Target, an addiction module antitoxin: MKKLESVPYDSADYLNTEEDVMAYLEACLEENDPEFFIYALGVVARSKGMTEISQRTGLGRESLYKSFGEGKHPRFETVYKVINALGLEFRLQPQAKGGIG

Starting nanobody: QVQLVETGGGLVQPGGSLRLSCTASGFTFSKYFMNWVRQAPGKGLEWLSLIFASGSYTSYADSVKGRFTISRDNAKNTLYLQMNSLQPDDTAVYFCARQRIRPLRFSIGDFDHWGQGTQVTVSS

Backbone model:
Amino acid sequence: MKKLESVPYDSADYLNTEEDVMAYLEACLEENDPEFFIYALGVVARSKGMTEISQRTGLGRESLYKSFGEGKHPRFETVYKVINALGLEFRLQPQAKGGIG
Amino acid sequence: QVQLVETGGGLVQPGGSLRLSCTASGFTFSKYFMNWVRQAPGKGLEWLSLIFASGSYTSYADSVKGRFTISRDNAKNTLYLQMNSLQPDDTAVYFCARQRIRPLRFSIGDFDHWGQGTQVTVSS
């Protein structure tokens, strides 16, 4: 395949509104992959600004990058803090049954 | 073996519309993020759009946002690109491309399988 110009894609560059962020995170949850969702939280944090998230969580910027990089497994307490710093909260809903039997 | 086959290209007047299809075989289509990419004559590859495996999220390059719509039908193993308000600058070969599962940050070199492409020509 001919390659004359290649521009990296980063989802963080496309999350411009609160509505974009929510649609993105909900879609990531629908992929049913916890590791993917953790990485997606890192994407959202970068789109909002790591300095602000660092201030709100009390976690260092370097610690945030280490915790939410690809293939990372942060403690749930860390995930909880970042979700709250993004202005979000957990709510649990009963899972809809997948197939029709 | 993985196959991606694009159809639906052709000659269209400025302002017109086309719908491209990409039929997938040889892999579990519903587990992969899919992309549309184009190459204009004498130009490099341009990423156009991404859709998540479930179809729940889509993203578009600024050059096509508002005019193009990516969609998929996982039951039919088919990816679509609806192209409206076509202009001469949209003249290109259009490819569907399979993305490796996982990364939300990538470059065109990270697509591991491509179709042969379908020609779209916008001319009066």
């Amino acid at each position: 395949m001919k390659k004359l110009e290649s521009v990296p894609y980063d989802s963080a560059d496309y999350l411009n509104t609160e509505e974009d962020v929510m649609a993105y995170l909900e879609a990531c949850l629908e992929e049913n992959d916890p590791e993917f969702f953790i990485y997606a939280l890192g994407v959202v944090a970068r789109s909002k600004g790591m300095t602000e998230i660092s201030q709100r969580t009390g976690l260092g910027r370097e610690s945030l990058y280490k915790s939410f990089g690809e293939g990372k497994h942060p403690r749930f307490e860390t995930v909880y803090k970042v979700i709250n710093a993004l202005g979000l909260e957990f709510r649990l809903q009963p899972q809809a049954k997948g197939g029709i039997g | 073996q993985v196959q991606l086959v694009e159809t639906g290209g052709g000659l269209v007047q400025p302002g017109g519309s086309l719908r491209l299809s990409c039929t997938a075989s040889g892999f579990t289509f519903s587990k992969y993020f899919m992309n549309w990419v184009r190459q204009a004559p004498g130009k490099g590859l341009e990423w156009l759009s991404l859709i998540f495996a479930s179809g729940s999220y889509t993203s578009y390059a600024d050059s096509v946002k508002g005019r193009f719509t990516i969609s998929r039908d996982n039951a039919k193993n088919t990816l679509y690109l609806q192209m409206n308000s076509l202009q001469p600058d949209d003249t290109a070969v259009y490819f569907c491309a399979r993305q490796r599962i996982r990364p939300l940050r990538f470059s065109i070199g990270d697509f591991d399988h491509w179709g042969q492409g379908t020609q779209v020509t916008v001319s009066s």

The site on the antitoxin has a hydrophobic helical face, including Tyr24, Phe36, Tyr39 and Val43, and an N-terminal loop carrying Tyr9. Its charges are mostly acidic, among them Asp10, Glu31, Asp33 and Glu70, with Arg46 a notable exception.

All structures and binding outcomes here are computed estimates, and none has been measured. Numbering runs sequentially along each chain, without an antibody scheme. Each step makes substitutions in the template, the best binder so far, and is judged against it.

## Step 1: positions 52 and 108

Change phenylalanine 52 to tyrosine and isoleucine 108 to leucine, and the nanobody ends up a weaker predicted binder. Neither it nor the starting design docks reliably, so contacts cannot tell us why.

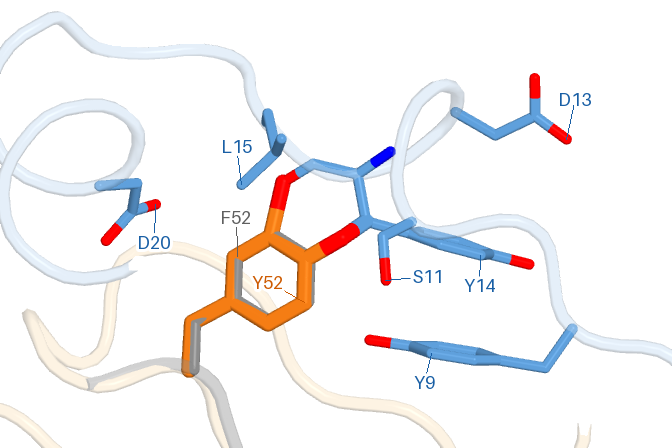
Phenylalanine 52 (gray) to tyrosine (orange), the old binder overlaid on the new pose, with target Tyr9, Tyr14 and Leu15 (blue). Throughout, dashed lines are the polar contacts of just the one model drawn; the description keeps to bonds found in a majority of the models.

## Step 2: positions 106 and 108

Phenylalanine 106 to isoleucine with isoleucine 108 to valine registers essentially no change in predicted binding. Both side chains shrink but stay hydrophobic, the pose remains uncertain, and the template stands.

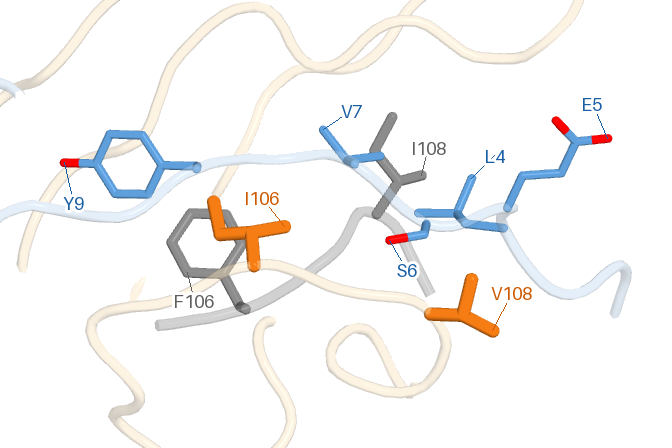
Phenylalanine 106 to isoleucine and isoleucine 108 to valine, with target Leu4, Val7 and Tyr9.

## Step 3: positions 53 and 106

Alanine 53 to asparagine with phenylalanine 106 to isoleucine is predicted to disfavor complex formation. Binder Ile106 also appears in the preceding neutral pair, which casts suspicion on the asparagine without isolating it.

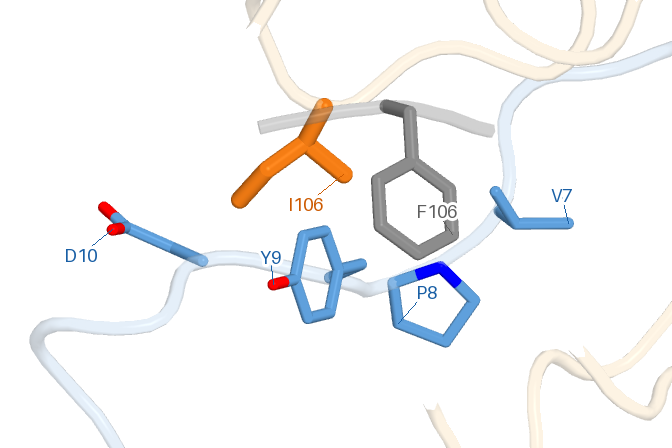
Phenylalanine 106 to isoleucine, with target Val7, Pro8, Tyr9 and Asp10.

## Step 4: positions 52, 53 and 105

The computed effect of phenylalanine 52 to leucine, alanine 53 to asparagine and arginine 105 to glutamate on binding is negative. There is still no trustworthy interface to interpret.

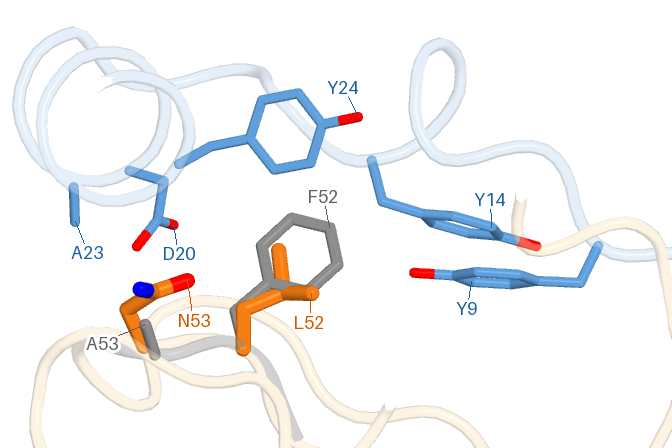
Phenylalanine 52 to leucine and alanine 53 to asparagine, the old binder overlaid on the new pose, with target Tyr14 and Tyr24.

## Step 5: positions 54, 56 and 106

Serine 54 to aspartate, serine 56 to glycine and phenylalanine 106 to tyrosine bring a loss in modelled engagement. Another carboxylate may suit this acidic site poorly, but without a settled pose that is conjecture. The starting design remains the template.

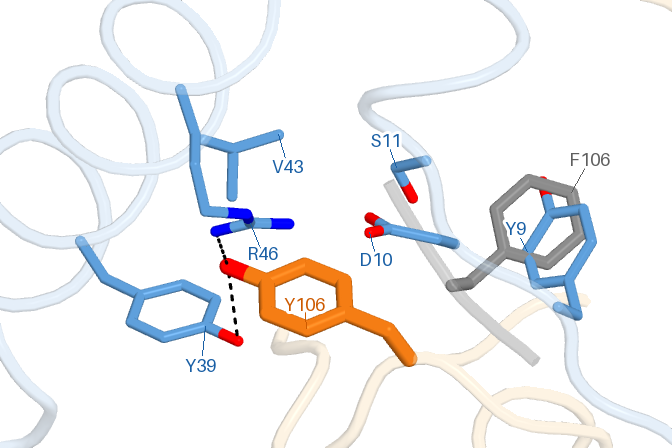
Phenylalanine 106 to tyrosine, the old binder overlaid on the new pose, with target Tyr9, Tyr39 and Arg46.

## Step 6: positions 103 and 105

With proline 103 to arginine and arginine 105 to glutamate, predicted binding goes up. A credible pose emerges, with salt bridges from binder Arg103 to target Glu70 and from binder Glu105 to target Arg46. The glutamate also hydrogen-bonds through its backbone to target Tyr39, although it lies near the like charge of target Asp10. Charge pairing plausibly helps seat CDR3, and both substitutions enter the template.

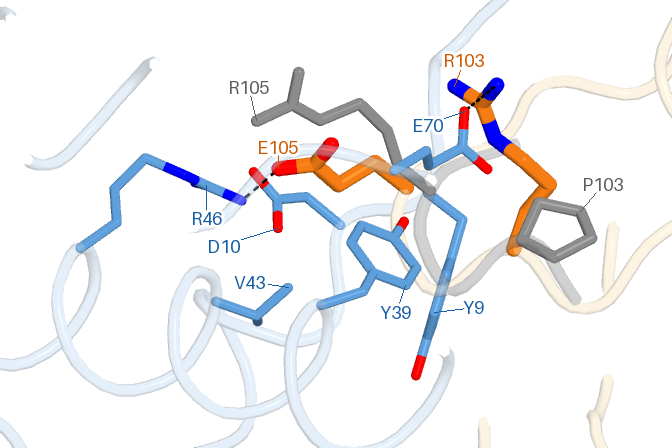
Proline 103 to arginine and arginine 105 to glutamate, with target Asp10, Arg46 and Glu70.

## Step 7: positions 52 and 105

Change phenylalanine 52 to asparagine and glutamate 105 to valine, and predicted binding ends up much weaker. The template's phenylalanine rests against target Ala27, Cys28, Glu31 and Phe36. A small amide is probably a poor replacement there, and valine cannot pair with target Arg46. The variant has no dependable pose.

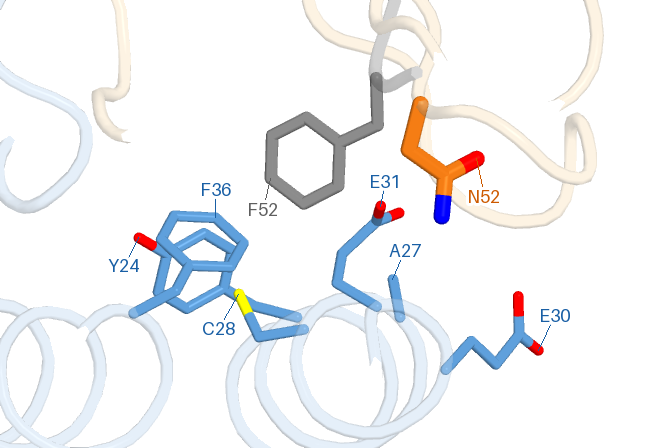
Phenylalanine 52 to asparagine, with target Ala27, Cys28, Glu31 and Phe36.

## Step 8: positions 52 and 57

Phenylalanine 52 to tyrosine with tyrosine 57 to serine marks a large predicted regression. Docking becomes uncertain. In the template, binder Tyr57 covers target Tyr24 and Ala27, which serine could hardly do, and the new hydroxyl at 52 may be awkward to bury.

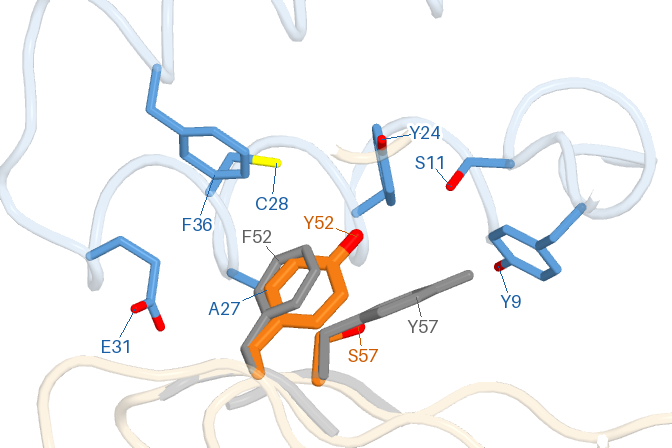
Phenylalanine 52 to tyrosine and tyrosine 57 to serine, overlaid on the earlier pose, with target Tyr24, Ala27 and Phe36.

## Step 9: positions 59, 101 and 105

Serine 59 to threonine, isoleucine 101 to arginine and glutamate 105 to glutamine are predicted to favor complex formation strongly. Binder Thr59 keeps the hydrogen bond and packing with target Tyr9 and, a methyl group larger, also reaches target Tyr14. Binder Arg101 forms a salt bridge with target Glu70, which isoleucine only grazes.

Binder Gln105 hydrogen-bonds to target Arg46 and lies against Asp10, presumably relieving repulsion. The glutamate's salt bridge and backbone bond go, as does binder Ile108's contact with target Leu4. All three substitutions enter the template, and the credit cannot be divided.

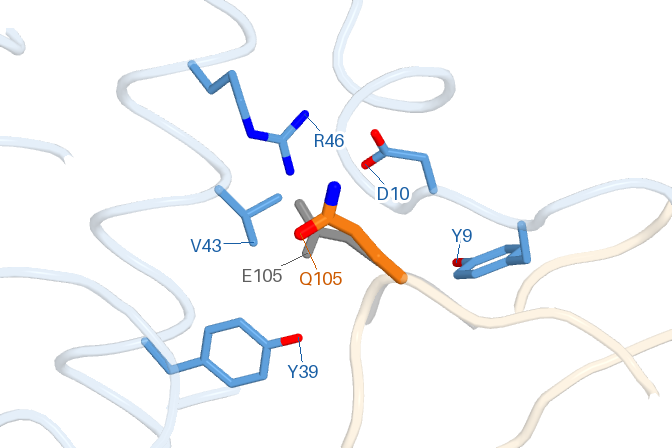
Glutamate 105 to glutamine, with target Asp10, Tyr39 and Arg46.

## Step 10: positions 101, 103 and 104

The modelled effect of arginine 101 to tyrosine, arginine 103 to lysine and leucine 104 to phenylalanine is strongly negative. The salt bridges to target Glu70 vanish, even though lysine keeps the charge. Binder Phe104 occupies the leucine's hydrophobic patch but loses its main-chain bond to target Ser11, and binder Leu50 and Thr59 come away from target Tyr9 and Tyr14, respectively.

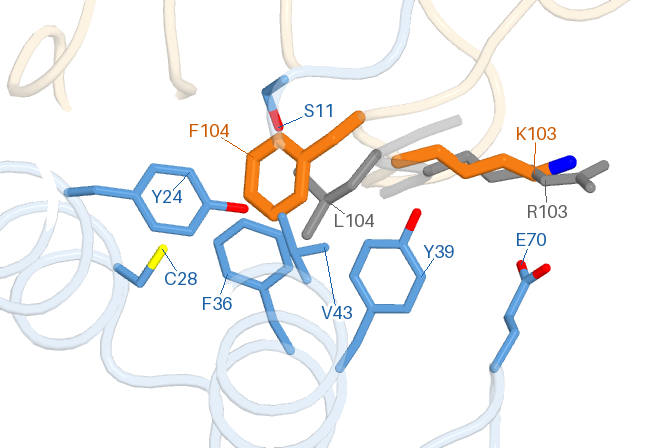
Leucine 104 to phenylalanine and arginine 103 to lysine, with target Ser11, Phe36, Tyr39 and Glu70.

## Step 11: positions 53 and 105

Alanine 53 to tyrosine and glutamine 105 to glutamate bring a large loss in predicted engagement. Tyrosine may crowd the spot where the binder's backbone bonds to target Glu31, and glutamate would restore the repulsion with target Asp10. No clear pose survives to separate these explanations.

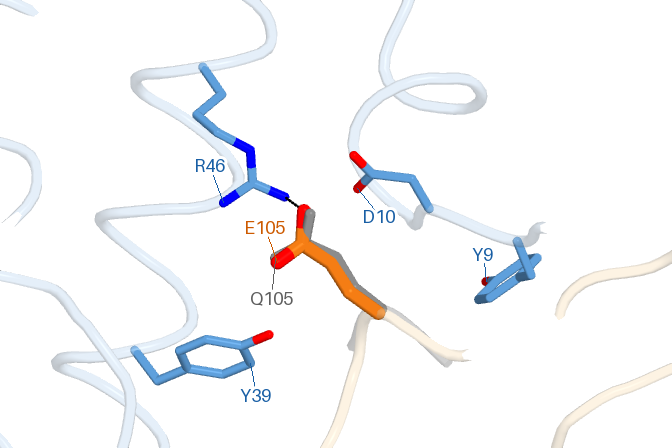
Glutamine 105 to glutamate, with target Asp10 and Arg46.

## Step 12: positions 52 and 55

With phenylalanine 52 to glycine and glycine 55 to tyrosine, computed binding drops sharply. The binder loses the ring that meets target Tyr24, Cys28, Glu31 and Phe36, and can no longer be placed reliably. A new ring at 55, where glycine only brushes target Glu31, apparently cannot compensate.

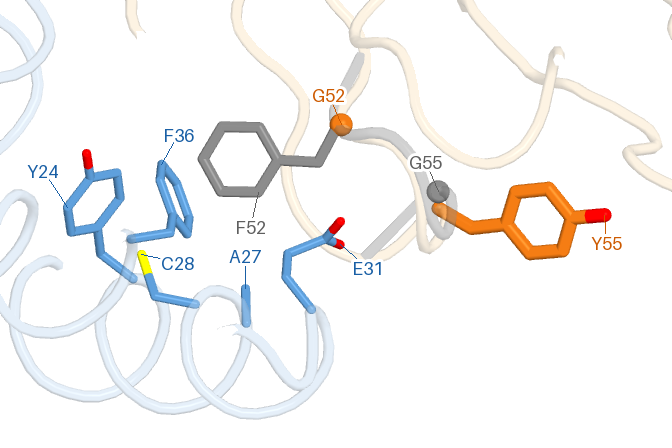
Phenylalanine 52 to glycine and glycine 55 to tyrosine, overlaid on the earlier pose, with target Cys28, Glu31 and Phe36.

## Step 13: positions 33 and 52

Change phenylalanine 33 to proline and phenylalanine 52 to tyrosine, and the expected result is a far weaker binder. Both positions lose target Phe36, the tyrosine lying instead on target Tyr24 and Ala27. Binder Ala53 and Ser54 give up their hydrogen bonds to target Glu31, which now meets binder Arg101 and Arg102, while binder Trp47 reaches target Tyr14. The new contacts seem a poor trade.

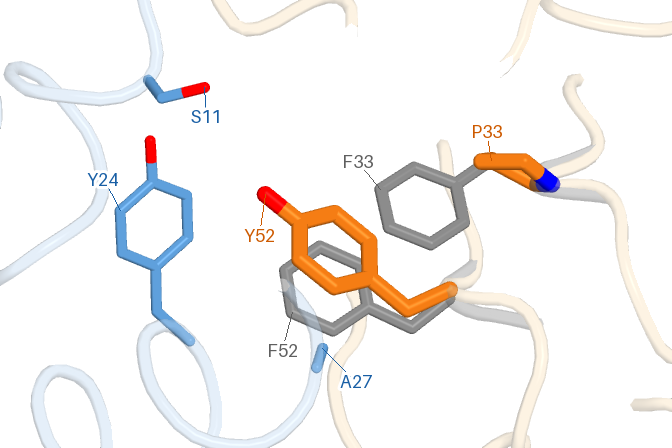
Phenylalanine 33 to proline and phenylalanine 52 to tyrosine, the old binder overlaid on the new pose, with target Ser11, Tyr24 and Ala27.

## Step 14: positions 53 and 106

Alanine 53 to tryptophan with phenylalanine 106 to serine registers a steep predicted regression. In the template, binder Phe106 both packs against target Tyr9 and pairs with its backbone. Losing that ring, or forcing an indole beside target Glu31, could explain why the pose becomes indeterminate.

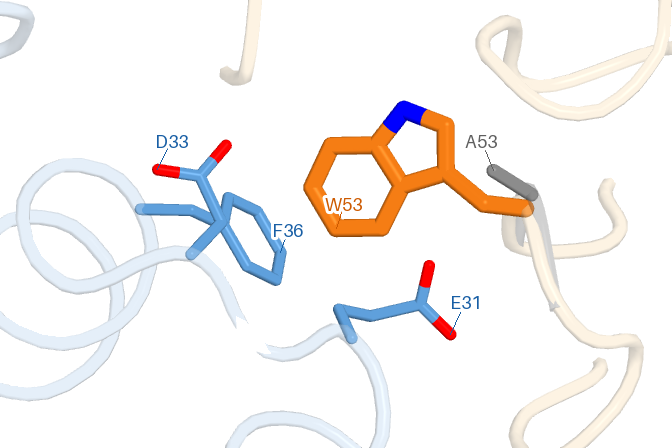
Alanine 53 to tryptophan, overlaid on the earlier pose, with target Glu31, Asp33 and Phe36.

## Step 15: positions 52 and 56

Phenylalanine 52 to glutamine with serine 56 to arginine is expected to disfavor complex formation severely. The template's Ser56 tucks against target Glu30 and hydrogen-bonds to target Glu31 and the Ala27 backbone. Arginine may be too long for that niche despite its attractive charge, but the ring at 52 is also gone and the docking is unresolved.

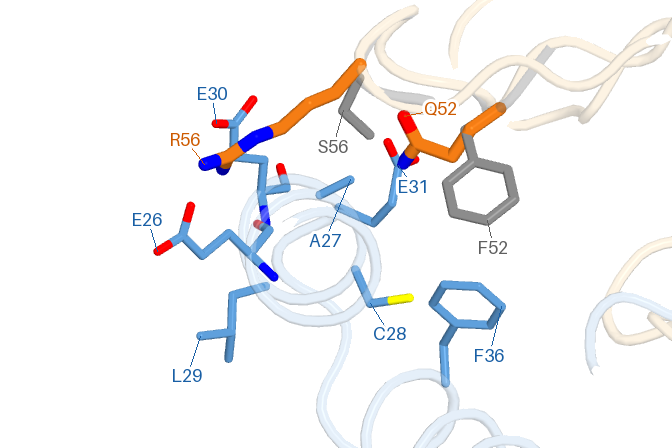
Phenylalanine 52 to glutamine and serine 56 to arginine, overlaid on the earlier pose, with target Ala27, Glu30 and Glu31.

## Step 16: positions 103 and 106

The predicted effect of arginine 103 to tryptophan and phenylalanine 106 to arginine is heavily negative. Tryptophan cannot form the salt bridge to target Glu70, and arginine puts a charge where a ring meets target Tyr9. Either could account for the lack of a convincing pose.

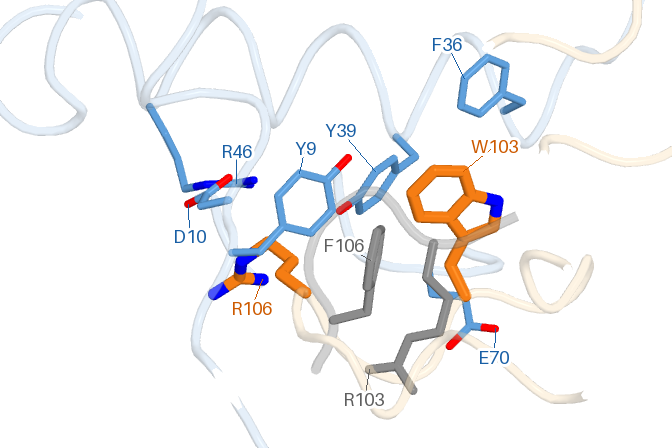
Arginine 103 to tryptophan and phenylalanine 106 to arginine, with target Tyr9 and Glu70.

## Step 17: positions 53, 54 and 59

Alanine 53 to asparagine, serine 54 to asparagine and threonine 59 to serine bring a large loss in modelled engagement. Binder Asn53 hydrogen-bonds to target Glu31, but binder Asn54 turns to target Glu30, and both positions lose their backbone bonds. Binder Phe52 loses target Glu31, binder Ser56 its bond to target Ala27, and binder Ser59 falls short of target Tyr14. Binder Leu104 gains a backbone bond to target Ser11, but CDR2 appears to have loosened.

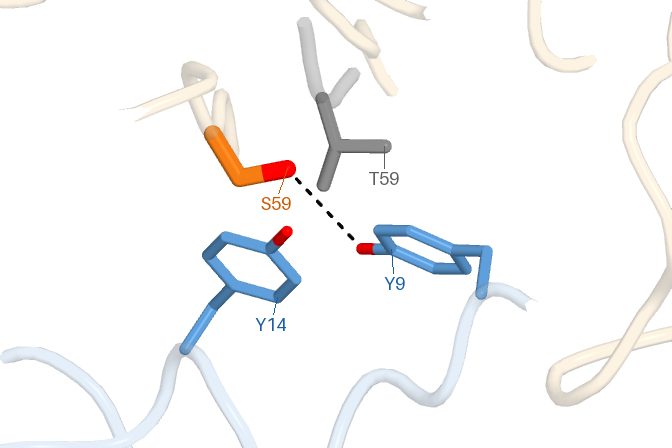
Threonine 59 to serine, with target Tyr9 and Tyr14.

## What the predictions favor

The best design is the template from step 9, predicted to bind far better than the start, with an interface modelled at moderate confidence. It differs from the start by Thr59, Arg101, Arg103 and Gln105.

Its sequence: QVQLVETGGGLVQPGGSLRLSCTASGFTFSKYFMNWVRQAPGKGLEWLSLIFASGSYTTYADSVKGRFTISRDNAKNTLYLQMNSLQPDDTAVYFCARQRRRRLQFSIGDFDHWGQGTQVTVSS

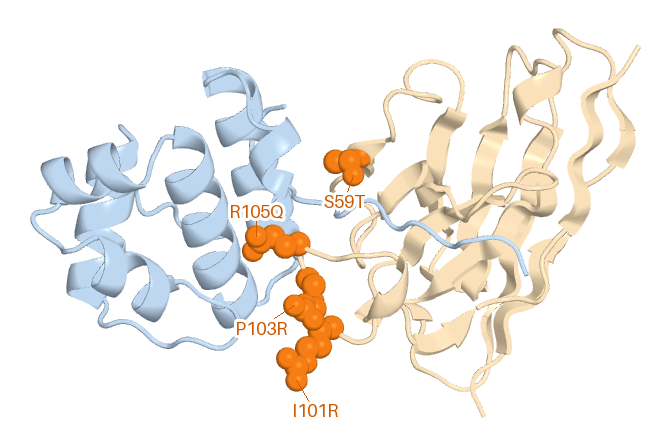
The whole final complex, target pale blue and binder pale orange, with side chains that differ from the start as orange spheres.

In CDR3, the predictions favor arginines facing the target's acids: binder Arg101 and Arg103 at Glu70, and binder Arg102 at Asp33. They favor leucine at 104 on the hydrophobic helical face, phenylalanine at 106 along target Tyr9, and a neutral hydrogen-bonding glutamine at 105, between the opposite charges of target Asp10 and Arg46.

In CDR2, they favor binder Phe52 and Tyr57 against the helices, with CDR1's Phe33 also on target Phe36. Small residues at 53, 54 and 56 appear to let the binder's backbone and serine hydroxyls hold target Glu31, while threonine at 59 spans target Tyr9 and Tyr14.

They disfavor replacing binder Phe52, even with tyrosine, enlarging Ala53, giving up the arginines at target Glu70, or returning an acid to 105. Because every step combines substitutions, each preference for a single position remains an inference.